# A nanobody against an Intestinibacter LprI family protein

The target is a lysozyme inhibitor LprI family protein from Intestinibacter, possibly a single domain of it.

Target sequence: MQTDERQQIDDIPWIEVRRIAAESYQMWDDKLNEIYGVLKQELPANEMAALKQEEIQWINERDSAVKQVEIQNGPGTYAPYEMSMTKLSMTRDRCYELVNSYFK

Starting nanobody, numbered sequentially rather than by an antibody scheme: EVQLVESGGGLVQAGGSLRLSCAASGSISDIFMIGWYRQAPGKQRVVVASIVNNGTILYSNSVKGRFTISRDNAKNTVYLQMNSLKPEDTAVYYCWLKDLSRREYWGQGTQVTVSS

The two are predicted to dock like this:
């Protein structure tokens, strides 16, 4: 309700803001794929197998979080914006987690 | 724990100018969007101007051509240059920031009063 009400009051295009959030998400997703690719080349096989399982679980957690944001915000144009912001924040955080855990 | 502090409000005659500043301090994550809202007496808080993290600047239609938003990245400060002020611009102006972790922060507001 508050999300839809804010959208109705503000006269900026949330569709455009959502597009910009999606661009930022894509940049971080590209960085995540680059980080993962480096680790795939450098880690011992057993550590890489463990990391692969972690990433599969993390992807499921991200998909779940995005679905919850969709449910919480309901129909309208604000929900896609918040879904993109959720993908962005979680993917950025994952990049930092992998860098902190494996590089140095 | 971001704090936003506005300054630059005041009383000005119609046709005049004011420049608002908003200084952001504290543990600031990467900013997604920063800008200004205003709330006129008896009305809802509405967007005035914003800067998105890709550099895109968005203005409400009521202020286009009269207001200019700008940012000093080194100081984490955003400005609103308000020219050709009208009585209908009278409001409390709030600085607002949304970061890449989806947190929103609001300043306490600064009063702008435009007399005829």
């Amino acid at each position: 309700m508050q999300t839809d009400e804010r959208q109705q009051i503000d006269d900026i295009p949330w569709i455009e803001v959502r597009r910009i959030a999606a661009e930022s998400y894509q940049m971080w997703d590209d960085k995540l794929n680059e980080i993962y690719g480096v680790l795939k080349q450098e880690l011992p096989a057993n550590e890489m197998a463990a990391l692969k399982q972690e990433e599969i679980q993390w992807i499921n957690e991200r998909d779940s979080a995005v679905k919850q944001v969709e449910i919480q915000n309901g129909p309208g144009t604000y929900a896609p914006y918040e879904m993109s912001m959720t993908k962005l924040s979680m993917t950025r955080d994952r990049c930092y987690e992998l860098v902190n855990s494996y590089f140095k | 724990e971001v704090q936003l502090v506005e300054s630059g409000g005041g009383l000005v005659q119609a046709g005049g100018s004011l420049r608002l500043s908003c200084a952001a301090s504290g543990s600031i994550s990467d900013i997604f969007m920063i800008g200004w809202y205003r709330q006129a007496p008896g009305k809802q808080r509405v967007v005035v101007a914003s800067i998105v993290n890709n550099g895109t600047i968005l203005y409400s239609n009521s202020v286009k051509g009269r207001f200019t938003i700008s940012r000093d990245n080194a100081k984490n400060t955003v400005y609103l240059q308000m020219n050709s002020l009208k009585p209908e611009d009278t409001a409390v102006y709030y600085c607002w920031l949304k970061d890449l972790s989806r947190r929103e922060y609001w300043g306490q507001g600064t009063q702008v009063t435009v007399s005829s």

All structures and changes in binding here come from computation, not measurement.

## The binder's loops against the target's helices

If S29Q/F32L/L58Y is made, the binder is predicted to bind far worse than the starting design. In CDR1, S29 has no steady contact, while F32 packs against target V17, I20, A21, Y81 and M85. L58 in CDR2 rests on target I12. The variant has no reliable pose. Shrinking the well-packed F32 is a plausible cause, but the replacements are not separated here.

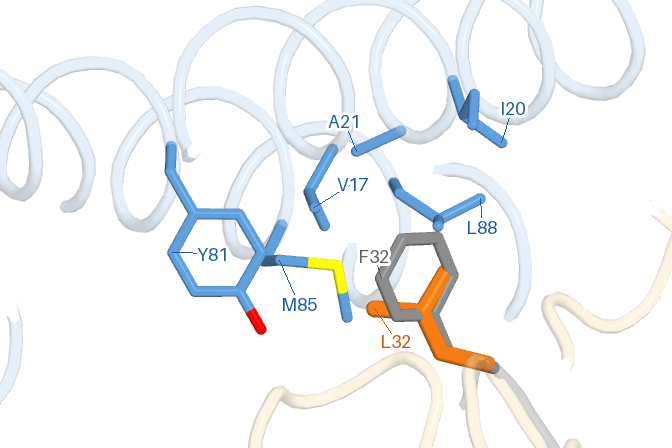
F32L, laid onto the earlier pose, near target V17, I20, Y81 and M85, with the old side chain gray, the new one orange and target residues blue. Throughout, dashed lines are the polar contacts of just the one model drawn; the text counts only contacts that most of the models share.

Predicted affinity after K98R in CDR3: improved. Like the lysine, the arginine hydrogen-bonds to target Y81 and forms a salt bridge with target E82. Packing on Y81 is lost, but so is a close approach between binder E104 and target E82, both negative. Arginine's broader charged group may suit this acidic spot better. This variant becomes the incumbent.

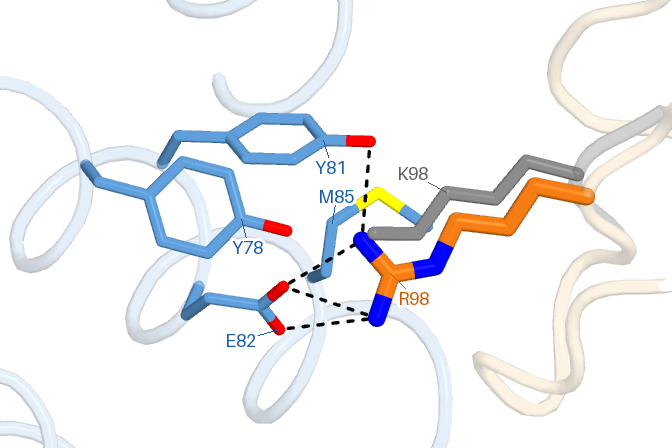
K98R with target Y78, Y81, E82 and M85.

In silico, the S101P variant's affinity declines relative to the incumbent. This CDR3 serine only grazes target S89 and R92, whereas proline packs on R92. The added contact does not explain the decline; proline may constrain the loop unfavorably, and it gives up serine's hydroxyl.

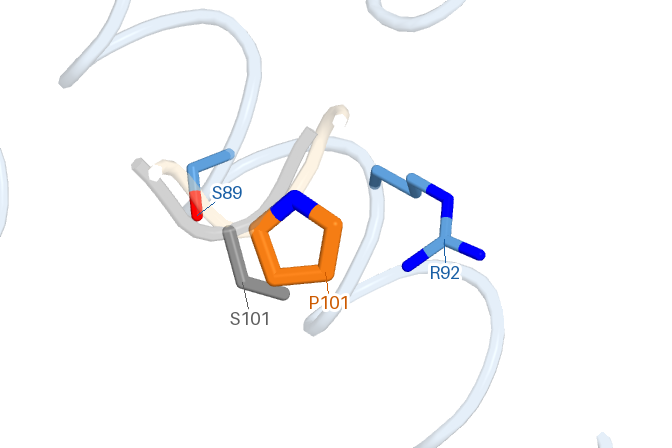
S101P with target S89 and R92.

## CDR2 and binder position 98

If N54L is made, the binder is expected to bind worse. In CDR2, N54 packs on target I20, but the leucine only brushes target E23. A more hydrophobic side chain apparently gains nothing when it leaves the hydrophobic partner behind.

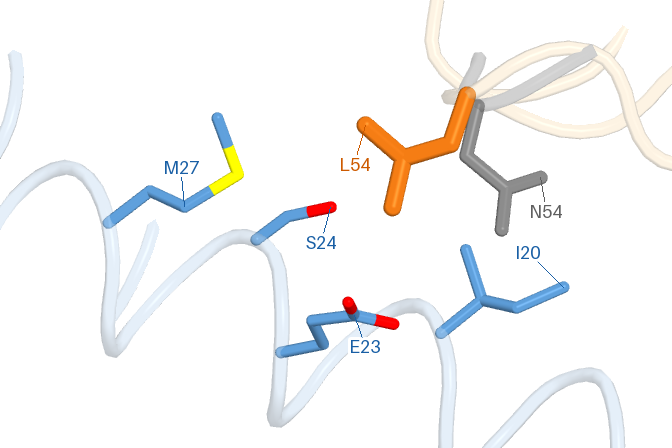
N54L with target I20, E23, S24 and M27.

Predicted affinity after N53F/R98V/D99L: greatly reduced. The replacements remove the groups through which N53 hydrogen-bonds to target S24 and R98 engages target Y81 and E82. D99 in CDR3 has only a marginal contact with target M85. No dependable pose emerges, and the loss cannot be assigned to one change.

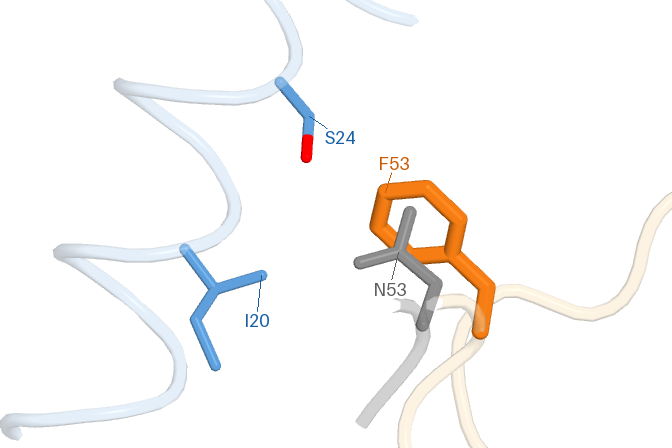
N53F with target I20 and S24.

In silico, the R98T variant's affinity is about on par with the incumbent's. The pose differs, however: threonine packs on target W28 instead of reaching Y81 and E82. The tie therefore says little about whether threonine can do arginine's job in the original arrangement. The incumbent keeps R98.

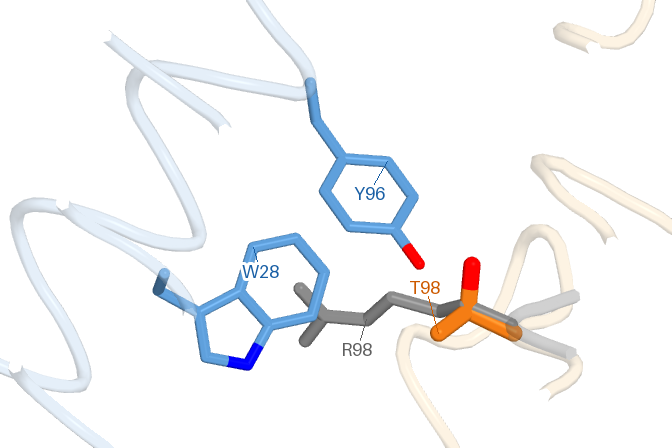
R98T with target W28 and Y96, the old binder laid onto the new pose.

If R98L is made, modelled binding becomes far worse. Leucine can supply neither the hydrogen bond to target Y81 nor the salt bridge to target E82, and the variant finds no convincing pose. The original arrangement seems to depend on these polar contacts, and leucine shows no alternative like threonine's.

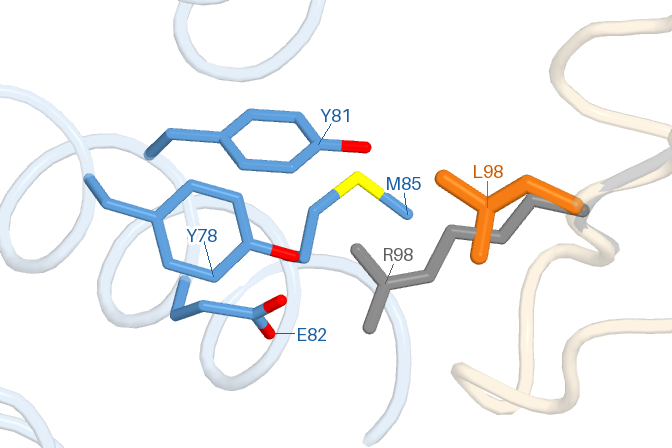
R98L, laid onto the earlier pose, with target Y78, Y81, E82 and M85.

## CDR2 and CDR3 together

Computed affinity after N54Y/L58F/R102W: sharply reduced. In the incumbent, N54 packs on target I20, and L58 on target I12 and P13. R102 in CDR3 forms a salt bridge with target E82, hydrogen-bonds to T86 and lies against M85 and T86. The variant cannot be placed with confidence. Crowding by the aromatic rings and loss of the charge are both possible causes.

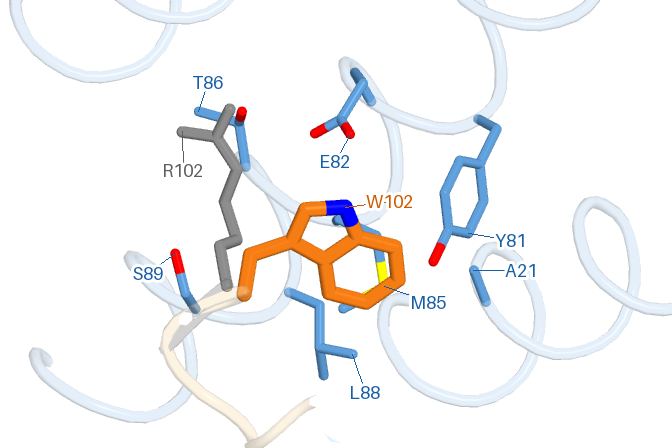
R102W, laid onto the earlier pose, near target E82, M85, T86 and S89.

In silico, the N53K/N54I/L100I variant's affinity falls far below the incumbent's. K53 packs on target S24 where asparagine made a hydrogen bond, and I54 loses I20 without finding a steady partner. In CDR3, I100 keeps leucine's contacts with target L88 and R92. The visible losses lie in CDR2 and echo N54L, although no replacement is isolated.

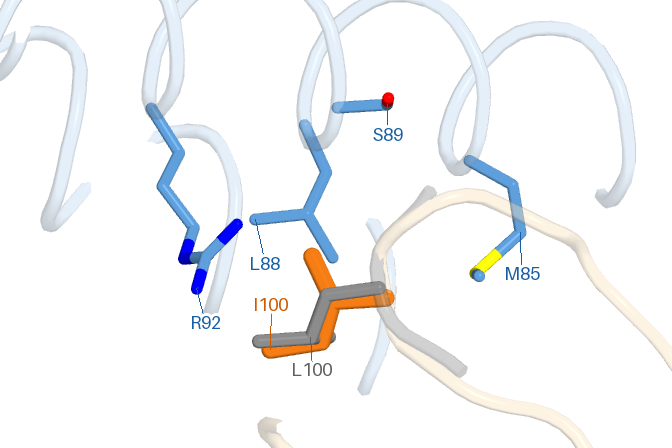
L100I with target M85, L88, S89 and R92.

If S50G/R98F/R102K is made, the binder is predicted to bind much worse. S50 in CDR2 hardly reaches target I12, but both arginines form salt bridges with target E82. Phenylalanine removes one charge, and lysine offers fewer hydrogen-bond donors at the other site. A weaker hold on E82 is a reasonable guess, with no trustworthy pose to confirm it.

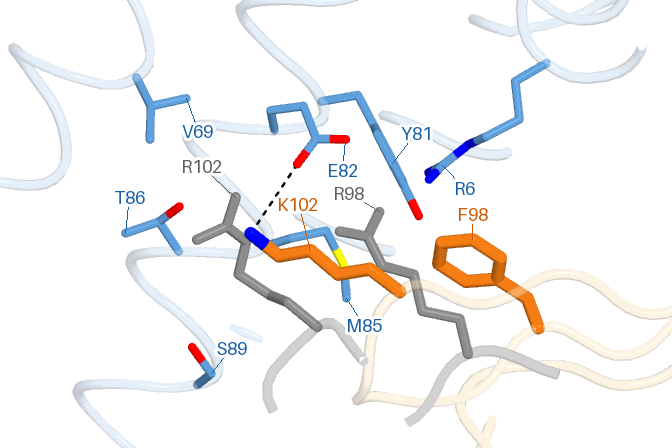
R98F and R102K near target Y81, E82, M85 and T86.

Predicted affinity after S50G/N53M/L58I, all in CDR2: improved. G50 has no steady target contact, M53 trades the hydrogen bond to target S24 for packing, and I58 shifts from target I12 and P13 to P13 and V17. In the framework, binder Q44 loses target I9, and binder V47 loses its packing and backbone hydrogen bond with target D10. A better nonpolar fit along the target helix may outweigh these losses, but credit belongs to the set. All three replacements join R98 in the new incumbent.

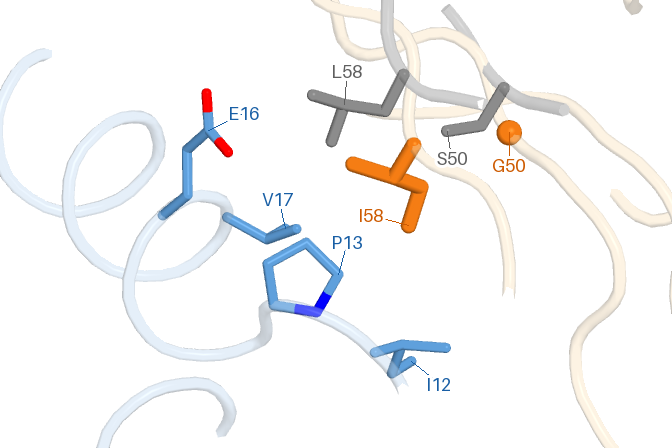
S50G and L58I with target I12, P13, E16 and V17.

## CDR3 and the patch around binder F32

In silico, the L100W variant's affinity drops steeply relative to the incumbent. Tryptophan keeps the contacts with target L88 and R92 and also reaches S24. Meanwhile, binder F32 gains target L88 but loses I20 and Y81, and binder M53 loses S24. The large ring appears to make room for itself at the expense of its neighbors' packing.

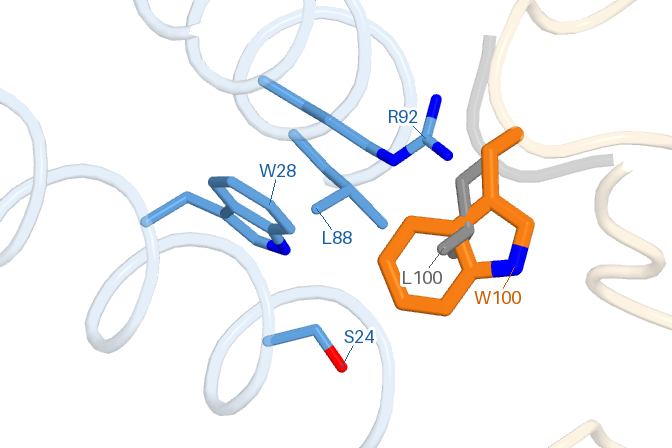
L100W with target S24, W28, L88 and R92.

If R98D is made, the binder is expected to bind far worse. Aspartate still hydrogen-bonds to target Y81, but the salt bridge to E82 and arginine's packing on M85 disappear. Binder R102 also stops packing on target T86. The hydrogen bond alone seems insufficient, and a negative charge is probably unwelcome near E82.

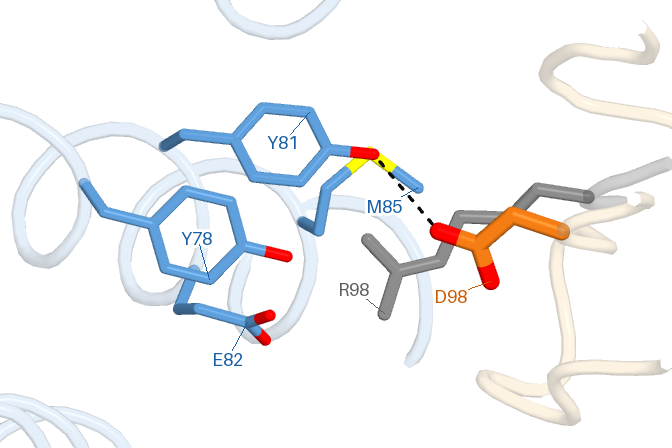
R98D with target Y78, Y81, E82 and M85.

Modelled affinity after F32Y/V52T/M53V: greatly reduced. Tyrosine adds a hydroxyl to the ring that sits among target V17, I20, A21, Y81 and M85. Threonine adds another where CDR2's V52 meets target I20, and valine shortens the side chain resting on target S24. Polar groups may be costly on this nonpolar surface, but the pose is too uncertain to tell.

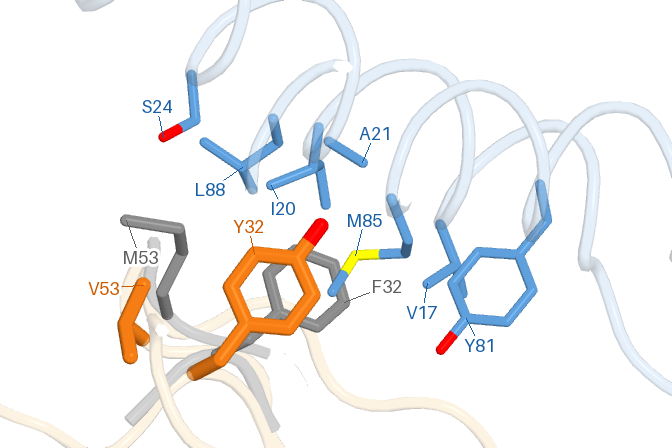
F32Y and M53V, laid onto the earlier pose, near target V17, I20, S24 and Y81.

In silico, the F32Y/Y59F/R98Y variant's affinity is far below the incumbent's. Y59 in CDR2 only skims target D11, I12 and P13, so the likelier causes are the hydroxyl added to F32's ring and the loss of R98's bridge to target E82. No reliable pose results, and the cost of F32Y by itself remains unknown.

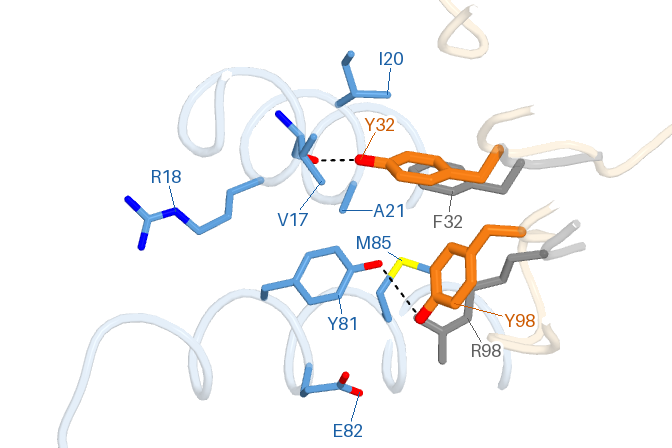
F32Y and R98Y near target V17, I20, Y81, E82 and M85.

If R102I is made, predicted binding is much worse. Isoleucine preserves the packing on target M85, T86 and S89, but loses the salt bridge to E82 and the hydrogen bond to T86. Binder E104 again comes close to target E82. Arginine's charged tip thus appears to matter beyond its packing, perhaps partly by buffering these acids.

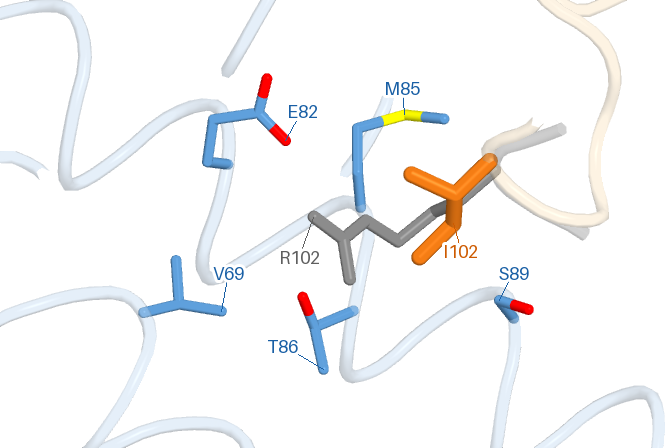
R102I with target V69, E82, M85, T86 and S89.

Computed affinity after F32L alone: sharply reduced, with no credible pose. Leucine is hydrophobic too, but probably cannot span target V17, I20, A21, Y81 and M85 as the flat ring does. This replacement could by itself account for the S29Q/F32L/L58Y result, although the background differs.

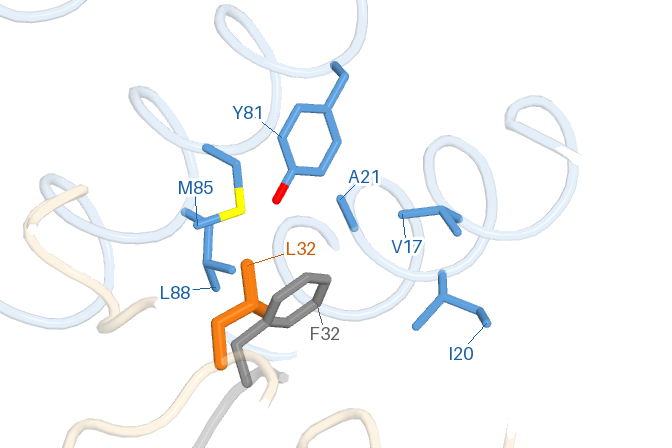
F32L with target V17, I20, A21, Y81, M85 and L88.

## The whole interface

The best design overall carries S50G/N53M/L58I/K98R. It is predicted to bind far better than the starting nanobody, with a confidently modelled interface.

Final sequence: EVQLVESGGGLVQAGGSLRLSCAASGSISDIFMIGWYRQAPGKQRVVVAGIVMNGTIIYSNSVKGRFTISRDNAKNTVYLQMNSLKPEDTAVYYCWLRDLSRREYWGQGTQVTVSS

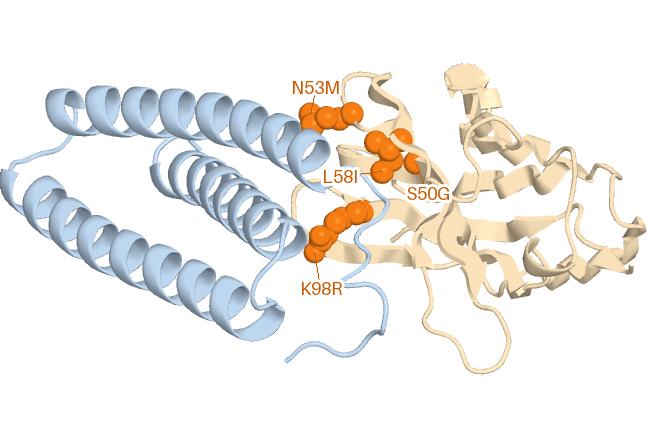
The final complex, target pale blue and binder pale orange, with side chains that differ from the start as orange spheres.

The predictions favor phenylalanine at binder position 32, filling the target's patch of V17, I20, A21, Y81 and M85. They also favor arginines at binder positions 98 and 102, which share target E82 and hydrogen-bond to target Y81 and T86, respectively. Binder position 100 suits a moderate aliphatic side chain, such as leucine, against target L88 and R92.

In CDR2, the favored arrangement keeps V52, N54 and T56 on target I20, with M53 on target S24 and I58 on target P13 and V17; the last two are supported only as a set with G50. Around the edges, binder D30 and S101 engage target R92, binder E104 pairs with target R6, and binder N61 makes a backbone hydrogen bond with target D11.

The predictions argue against leucine at binder position 32 or 54, tryptophan at 100, proline at 101, and acidic or purely hydrophobic replacements for the arginines facing target E82.